Target, a retrotransposon gag domain-containing protein from Araneus ventricosus: MREFQDKVDWVHVSACQELSEDFIREFQDKVNWWNISRYQELSEDFIREFQDKIVWEWISATQELSEDFIREFKDKADWGLIAAYQELSEDFREEFKDKLKNENMFFSEDFIREFKDEVDR

Starting design, a 70-residue minibinder: SMSPEEERELNREIAELLDRAIDKFEAIVKKNGKDSKEAVSFLRKIRYLFVMLPGDIEEKSRRLQRILAQ

Here is the predicted structure of the unmutated complex.
């Protein structure tokens, strides 16, 4: 029902309803991709298909990702959030040690204080 | 480890900071454009605050997405 599409609060639905990948694909021009990325469970194949629509920070923080998938998207993934939220083997951490260094600082009290100063400047 | 009271106060601080950050982001976008280096860098920090903040962020997310749609 296309008329109902224009009445749906897509920001709310994208956050609060459990949506299938087929449903998201059908309504890809209506859904809120920020909320889809944050709240919906997405397969790696789906993320790959929509790599230019999803929000990579949310994917990096909230989706369960294999090491092979992270390696495939090493230049799109947010390495601070990968380090903080994904389970990584020691071999993988060694392979990507340069991308992972200093990433444990993103969620420190120093970050909050420094950004607060920047915001209030 | 943080007490429940300390965690609640931190979450309030993050939520208030996020509101002010979204307001400043709108000013940055209007002045410099959403694709400017300043806007892109600032947005990444906003997204980190969203990751840290539990609970209902729908209103804040809606505000941010309106700015990005401009």
């Amino acid at each position: 029902m296309r008329e109902f599409q224009d009445k749906v609060d897509w920001v709310h639905v994208s956050a609060c309803q459990e949506l299938s990948e087929d449903f998201i694909r059908e309504f890809q021009d209506k859904v809120n991709w920020w909320n889809i990325s944050r709240y919906q469970e997405l397969s790696e194949d789906f993320i790959r298909e929509f790599q230019d629509k999803i929000v990579w920070e949310w994917i990096s923080a909230t989706q369960e990702l294999s090491e092979d998938f992270i390696r495939e998207f090493k230049d799109k993934a947010d390495w601070g959030l990968i380090a903080a939220y994904q389970e990584l083997s020691e071999d993988f951490r060694e392979e990507f040690k340069d991308k992972l260094k200093n990433e444990n600082m993103f969620f420190s009290e120093d970050f909050i204080r420094e950004f607060k100063d920047e915001v209030d400047r | 480890s943080m007490s429940p009271e300390e965690e609640r106060e931190l979450n309030r601080e993050i939520a208030e900071l996020l509101d002010r950050a979204i307001d400043k982001f709108e000013a940055i976008v209007k002045k410099n454009g959403k694709d400017s280096k300043e806007a892109v860098s600032f947005l990444r920090k906003i997204r980190y605050l969203f990751v840290m903040l539990p609970g209902d962020i729908e209103e804040k997310s809606r505000r941010l997405q309106r700015i990005l749609a401009q």

The site is largely helical. Binder helix 1 lies against target I112, F115, K116 and V119. Helix 2 crosses an aromatic-rich surface that includes target W34, W58, Y85, F106, F107 and F111, with acidic E57 and D78 alongside, and helix 3 meets target W34, R38 and Y39. All structures and binding effects described here are computed, not measured. Swaps always refer to the binder, and each design is built on and compared with the baseline, the best design so far.

## Design 1: M52G+L64R+Q65F

M52G+L64R+Q65F is predicted to disfavor binding. In the baseline, binder M52 packs against target F107, F111 and I112, while L64 and Q65 rest on target W34. The variant has no reliable placement. Glycine removes a hydrophobic side chain and tends to weaken helices, but its share of the decline cannot be separated.

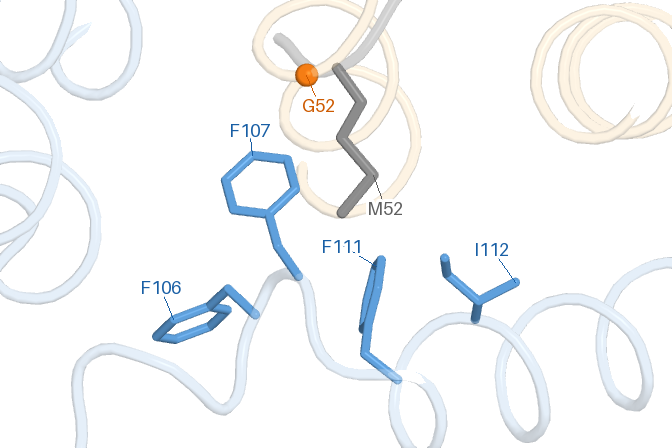
M52G near target F107, F111 and I112, with the old side chain gray, the new one orange and target residues blue. These views use one predicted model apiece and draw its polar contacts as dashes; the discussion ignores those that don't recur across predictions.

## Design 2: I14V+L17R+K24R

With I14V+L17R+K24R, the modelled grip is far worse. Binder I14 originally touches target I112, L17 lies on target K116 and V119, and K24 hydrogen-bonds to the target backbone. The new arrangement is uncertain. Placing arginine beside target K116 may replace packing with repulsion, although the other swaps could also contribute.

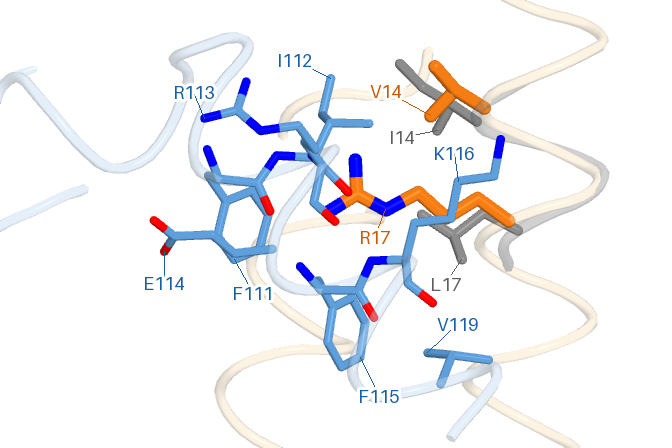
L17R and I14V, laid onto the earlier pose, near target I112, K116 and V119.

## Design 3: S61E

Predicted affinity for S61E shows no real departure from the baseline. Glutamate keeps serine's hydrogen bond to target W34, packs against that ring and forms a salt bridge with target R38. The chemistry is complementary, yet these additions bring no clear gain here.

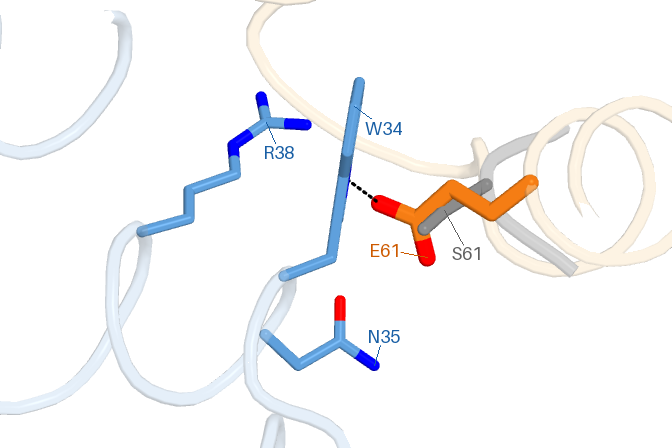
S61E beside target W34, N35 and R38.

## Design 4: L17I

In computed binding, the L17I variant is essentially unchanged. Isoleucine stays against target K116 but loses leucine's contact with target V119, suggesting some tolerance for a differently shaped hydrophobic residue.

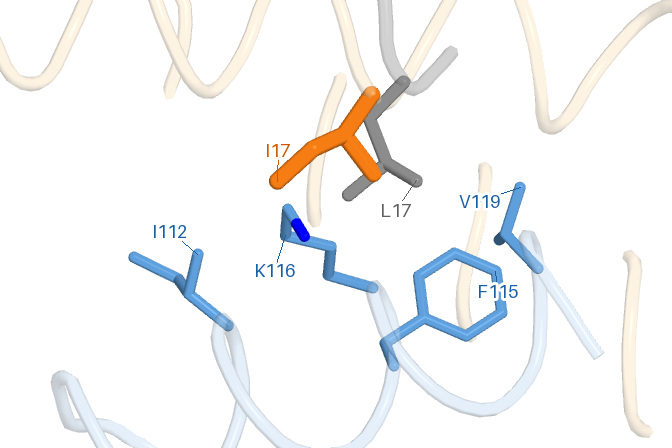
L17I near target K116 and V119.

## Design 5: R20K

R20K appears neutral for predicted binding. Arginine forms a salt bridge with target D120, whereas lysine only grazes target V119 and D120. The bridge seems to contribute little.

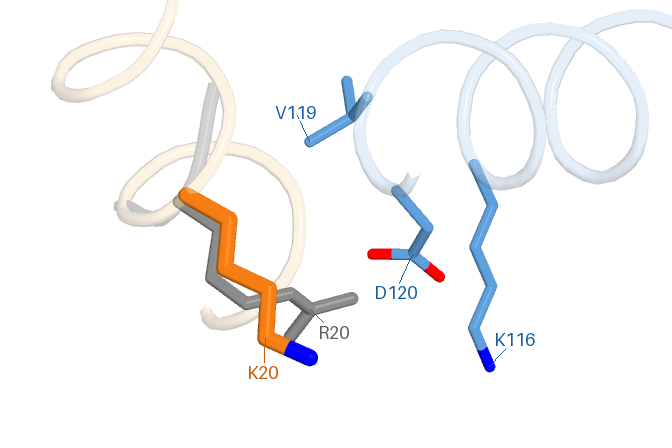
R20K near target V119 and D120.

## Design 6: R20Q

Versus the baseline, R20Q is expected to bind about equally well. Glutamine gives up both the charge and the bridge to target D120, while binder K24 gains a hydrogen bond to the backbone of target V119. Position 20 apparently need not be positive.

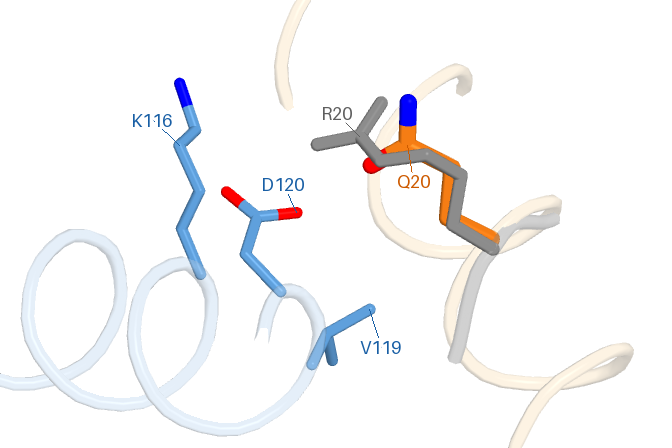
R20Q near target K116, V119 and D120.

## Design 7: V40L

V40L has a neutral influence on predicted binding. Neither valine nor leucine maintains contact with the target, so the extra bulk presumably has nothing to engage.

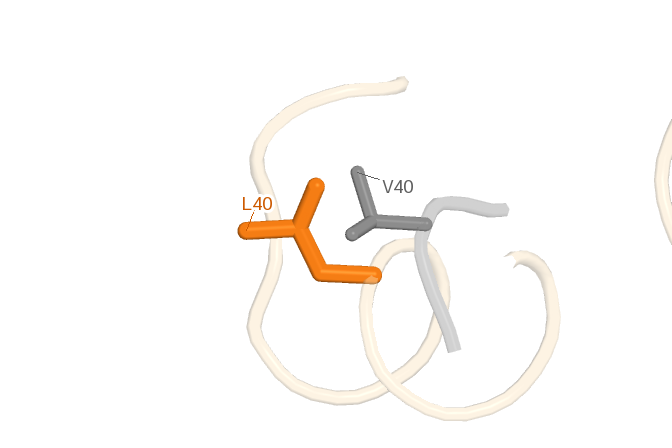
V40L, with no target residue close enough to draw.

## Design 8: I14L+R47P+L49A

With I14L+R47P+L49A, the binder is predicted to hold the target far less well. The original I14 contacts target I112, R47 contacts target W34 and E57, and L49 contacts target F115. The variant cannot be positioned with confidence. Proline may disrupt helix 2 and alanine offers less nonpolar surface, but neither effect is isolated.

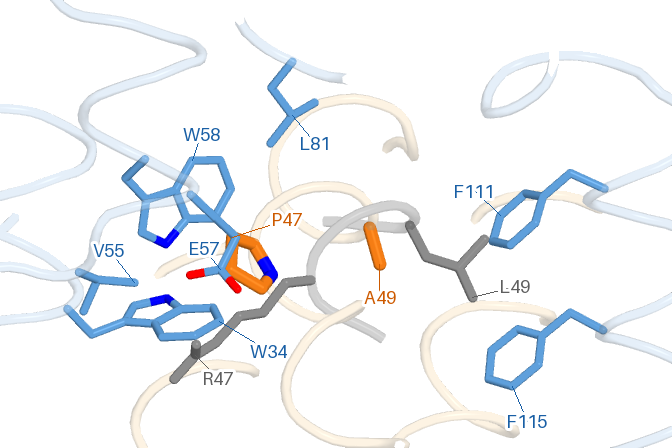
R47P and L49A, laid onto the earlier pose, near target W34, E57 and F115.

## Design 9: R47I

For R47I, predicted affinity shows a large improvement over the baseline. Arginine lies against target W34 and E57 and forms a salt bridge with the latter. Isoleucine gives up the bridge, keeps the packing and also reaches target W58, while binder L43 gains contact with target W34. A branched hydrophobic side chain probably suits these tryptophans better than a charge that is costly to bury. R47I becomes the baseline.

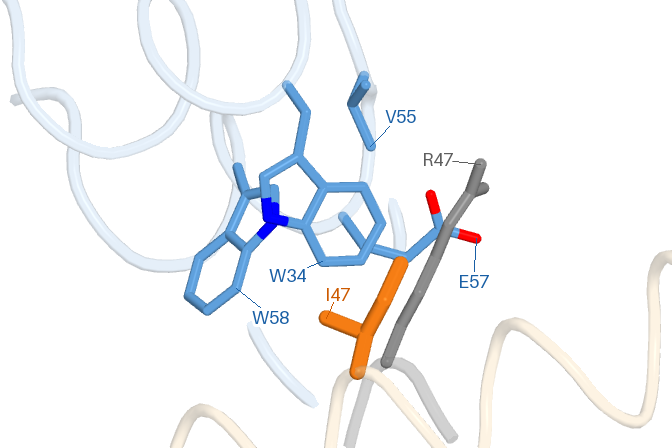
R47I among target W34, E57 and W58.

## Design 10: V51L

Modelled binding of the V51L variant is about the same. Leucine retains target W58 and Y85, adds A61 and L81, and loses F107. This hydrophobic pocket seems to accept either size.

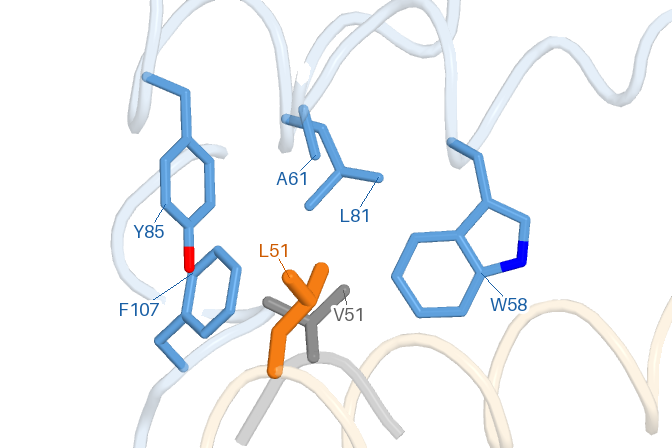
V51L among target W58, A61, L81, Y85 and F107.

## Design 11: I47K+Y48R+E58Q

I47K+Y48R+E58Q is a large loss for predicted binding. Binder K47 forms a salt bridge with target E57 but loses isoleucine's contact with target W58. R48 bridges to target D78 but loses tyrosine's contact with target L81. Q58 hydrogen-bonds to target N35, where glutamate had scarcely engaged the target. The new polar contacts may fail to repay the lost packing, though no single swap can be blamed.

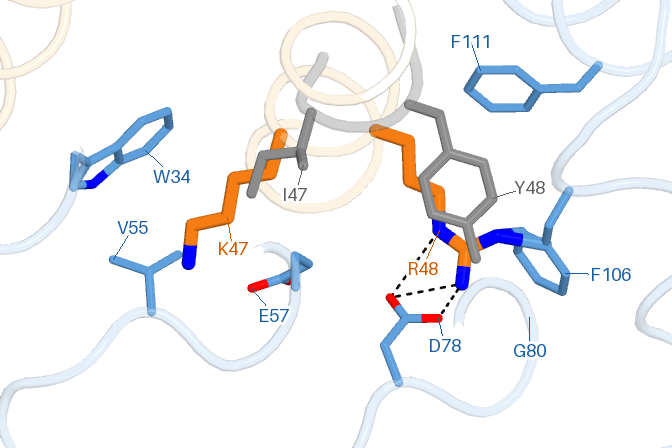
Y48R and I47K near target W34, E57, D78, F106 and F111.

## Design 12: I47V

Against the baseline, I47V is predicted to bind worse. Valine touches the same target residues, W34, E57 and W58, but is a carbon shorter and probably fills the space less completely. Neighboring binder I46 also loses contact with target F115.

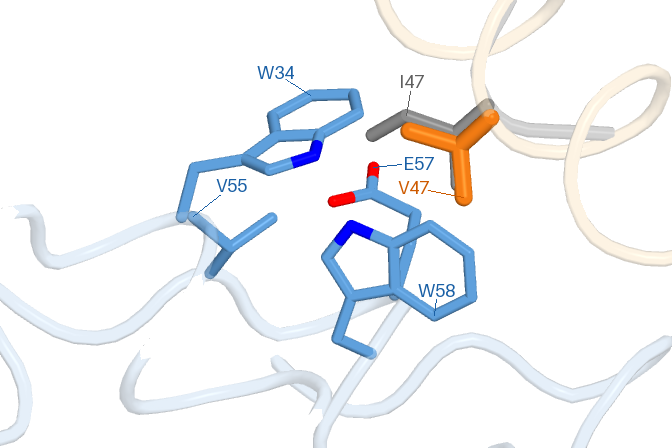
I47V among target W34, E57 and W58.

## Design 13: N32Y

N32Y in the binder has little influence on computed binding. Neither asparagine nor tyrosine makes lasting target contact from this part of helix 1, consistent with a position outside the interface.

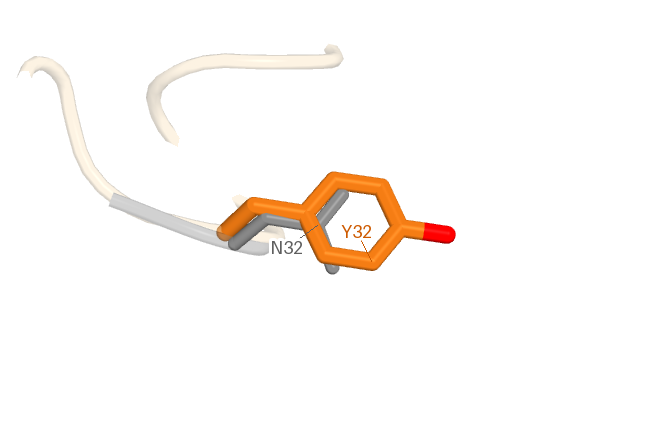
Binder N32Y, with no target residue near enough to show.

## Design 14: Y48G

With Y48G, the predicted grip is far weaker. Tyrosine hydrogen-bonds to target D78 and packs against D78, L81, F106 and F111; glycine merely brushes L81 and F106. Binder F50 and M52 also lose contact with target W34 and F111, respectively. This single swap suggests that Y48 is an anchor, though glycine may additionally loosen the helix.

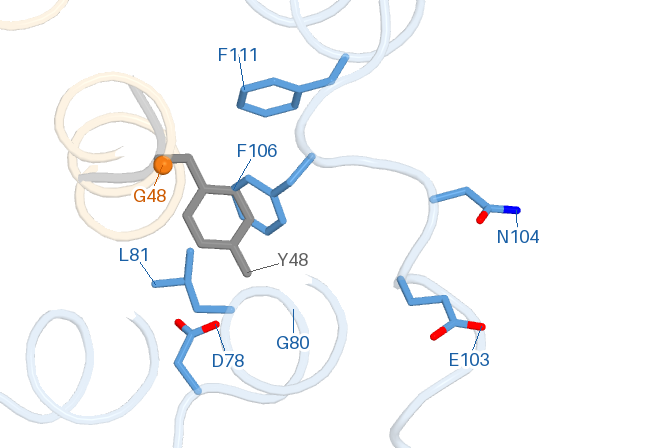
Y48G near target D78, L81, F106 and F111.

## Design 15: E13R

Computed affinity for E13R declines from the baseline. Glutamate only skims target K116 in this background, and arginine has no persistent target contact. Direct contacts explain little, but reversing the charge near a lysine may be unfavorable.

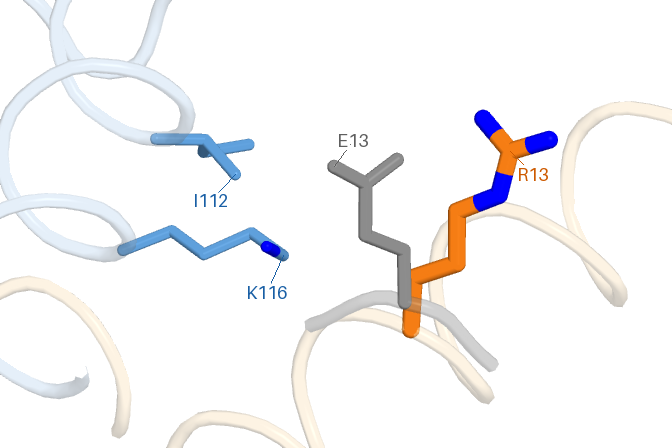
E13R near target I112 and K116.

## Design 16: Y48R+M52F+L64F

In predicted binding, the Y48R+M52F+L64F variant is severely impaired. Binder R48 pairs with target D78 and reaches F107, but loses tyrosine's contacts with target L81 and F106. F52 keeps only target F107, whereas methionine also reached F106, F111 and I112. F64, like leucine, rests on target W34. A rigid ring may fit position 52 less well than flexible methionine, although Y48R could also account for the decline.

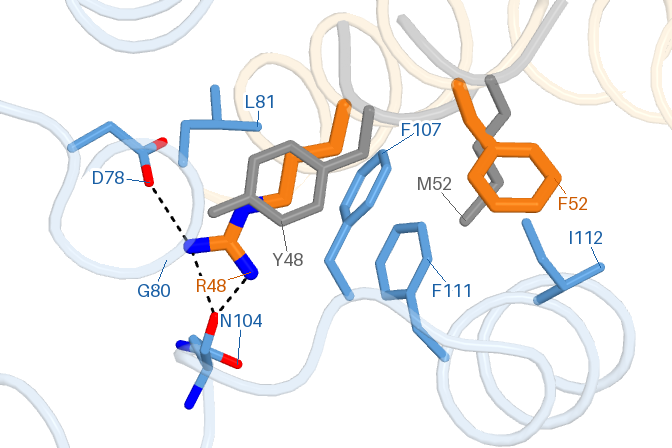
Y48R and M52F near target D78, L81, F107, F111 and I112.

## Design 17: V40Q+V51L+S61E

V40Q+V51L+S61E is a gain for predicted binding. Position 40 remains off the interface. Relative to valine, binder L51 adds target A61, L81 and F106 while losing F107. Where serine only hydrogen-bonds to target W34, E61 packs against and hydrogen-bonds to both W34 and Y39, and forms a salt bridge with target R38. V51L and S61E were each neutral alone, the latter before R47I, so the benefit may depend on the combination; V40Q is not tested separately. All three swaps enter the baseline.

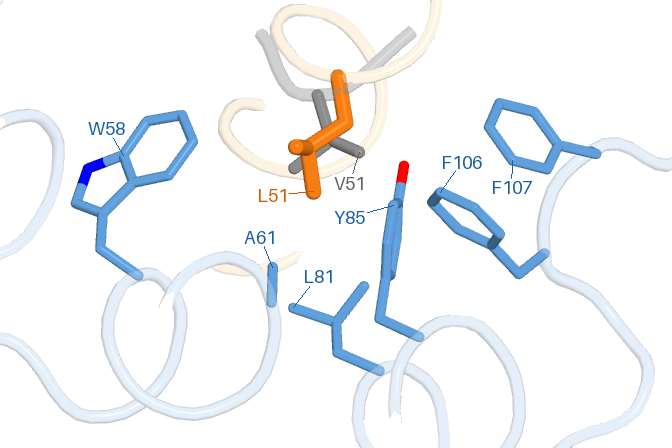
V51L near target W58, A61, L81, Y85, F106 and F107.

## Design 18: R44E+E61D+L68R

Versus the baseline, R44E+E61D+L68R is expected to bind worse. Binder R44 forms salt bridges with target D78 and E103, whereas E44 puts a negative charge near target E57 and D78. The shorter D61 keeps its links to target W34 and R38 but no longer reaches Y39. R68, like leucine, lies on target W34. Repulsion and reduced reach are both plausible causes, and the baseline is retained.

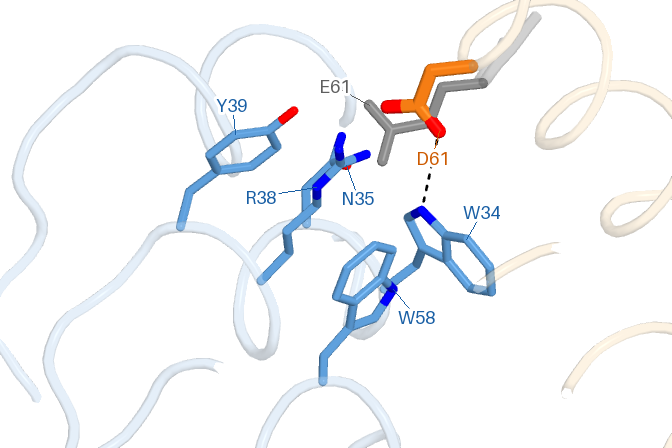
E61D near target W34, R38 and Y39.

## Final design and target preferences

The best design overall is design 17, which differs from the start by V40Q+R47I+V51L+S61E. It is predicted to bind far better than the start, with a confidently modelled interface.

Final sequence: SMSPEEERELNREIAELLDRAIDKFEAIVKKNGKDSKEAQSFLRKIIYLFLMLPGDIEEKERRLQRILAQ

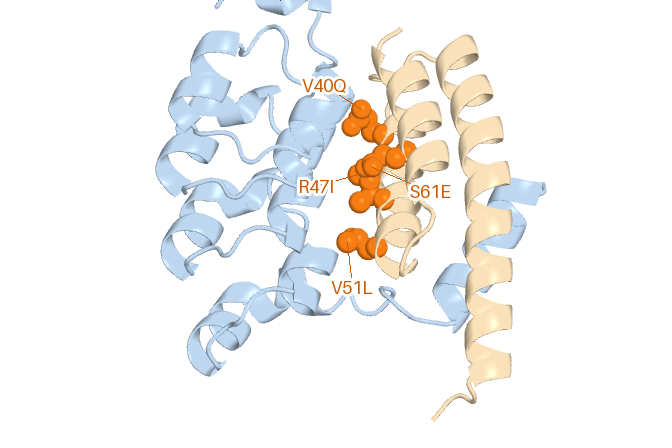
The final complex, with the target pale blue, the binder pale orange and side chains that differ from the start as orange spheres.

The predictions favor a hydrophobic face on binder helix 2. Single swaps give the clearest evidence: isoleucine over arginine or valine at 47, against target W34 and W58, and tyrosine over glycine at 48, between target D78 and the nonpolar L81, F106 and F111. Position 51 accepts valine or leucine. Methionine at 52 and hydrophobic residues at 14, 17 and 49 appear worth keeping, although the declines involving them come from combined swaps.

Around this core, the models favor charges that complement the target: arginine at 44 near target D78 and E103, glutamate at 61 near target R38, and glutamate over arginine at 13 near target K116. Support for 44 and 61 again comes from combinations. Binder positions 20, 32 and 40 tolerate the swaps tried. The predictions argue against glycine or proline in the contact face of helix 2, like charges placed together, and trading packing at 47 or 48 for a salt bridge.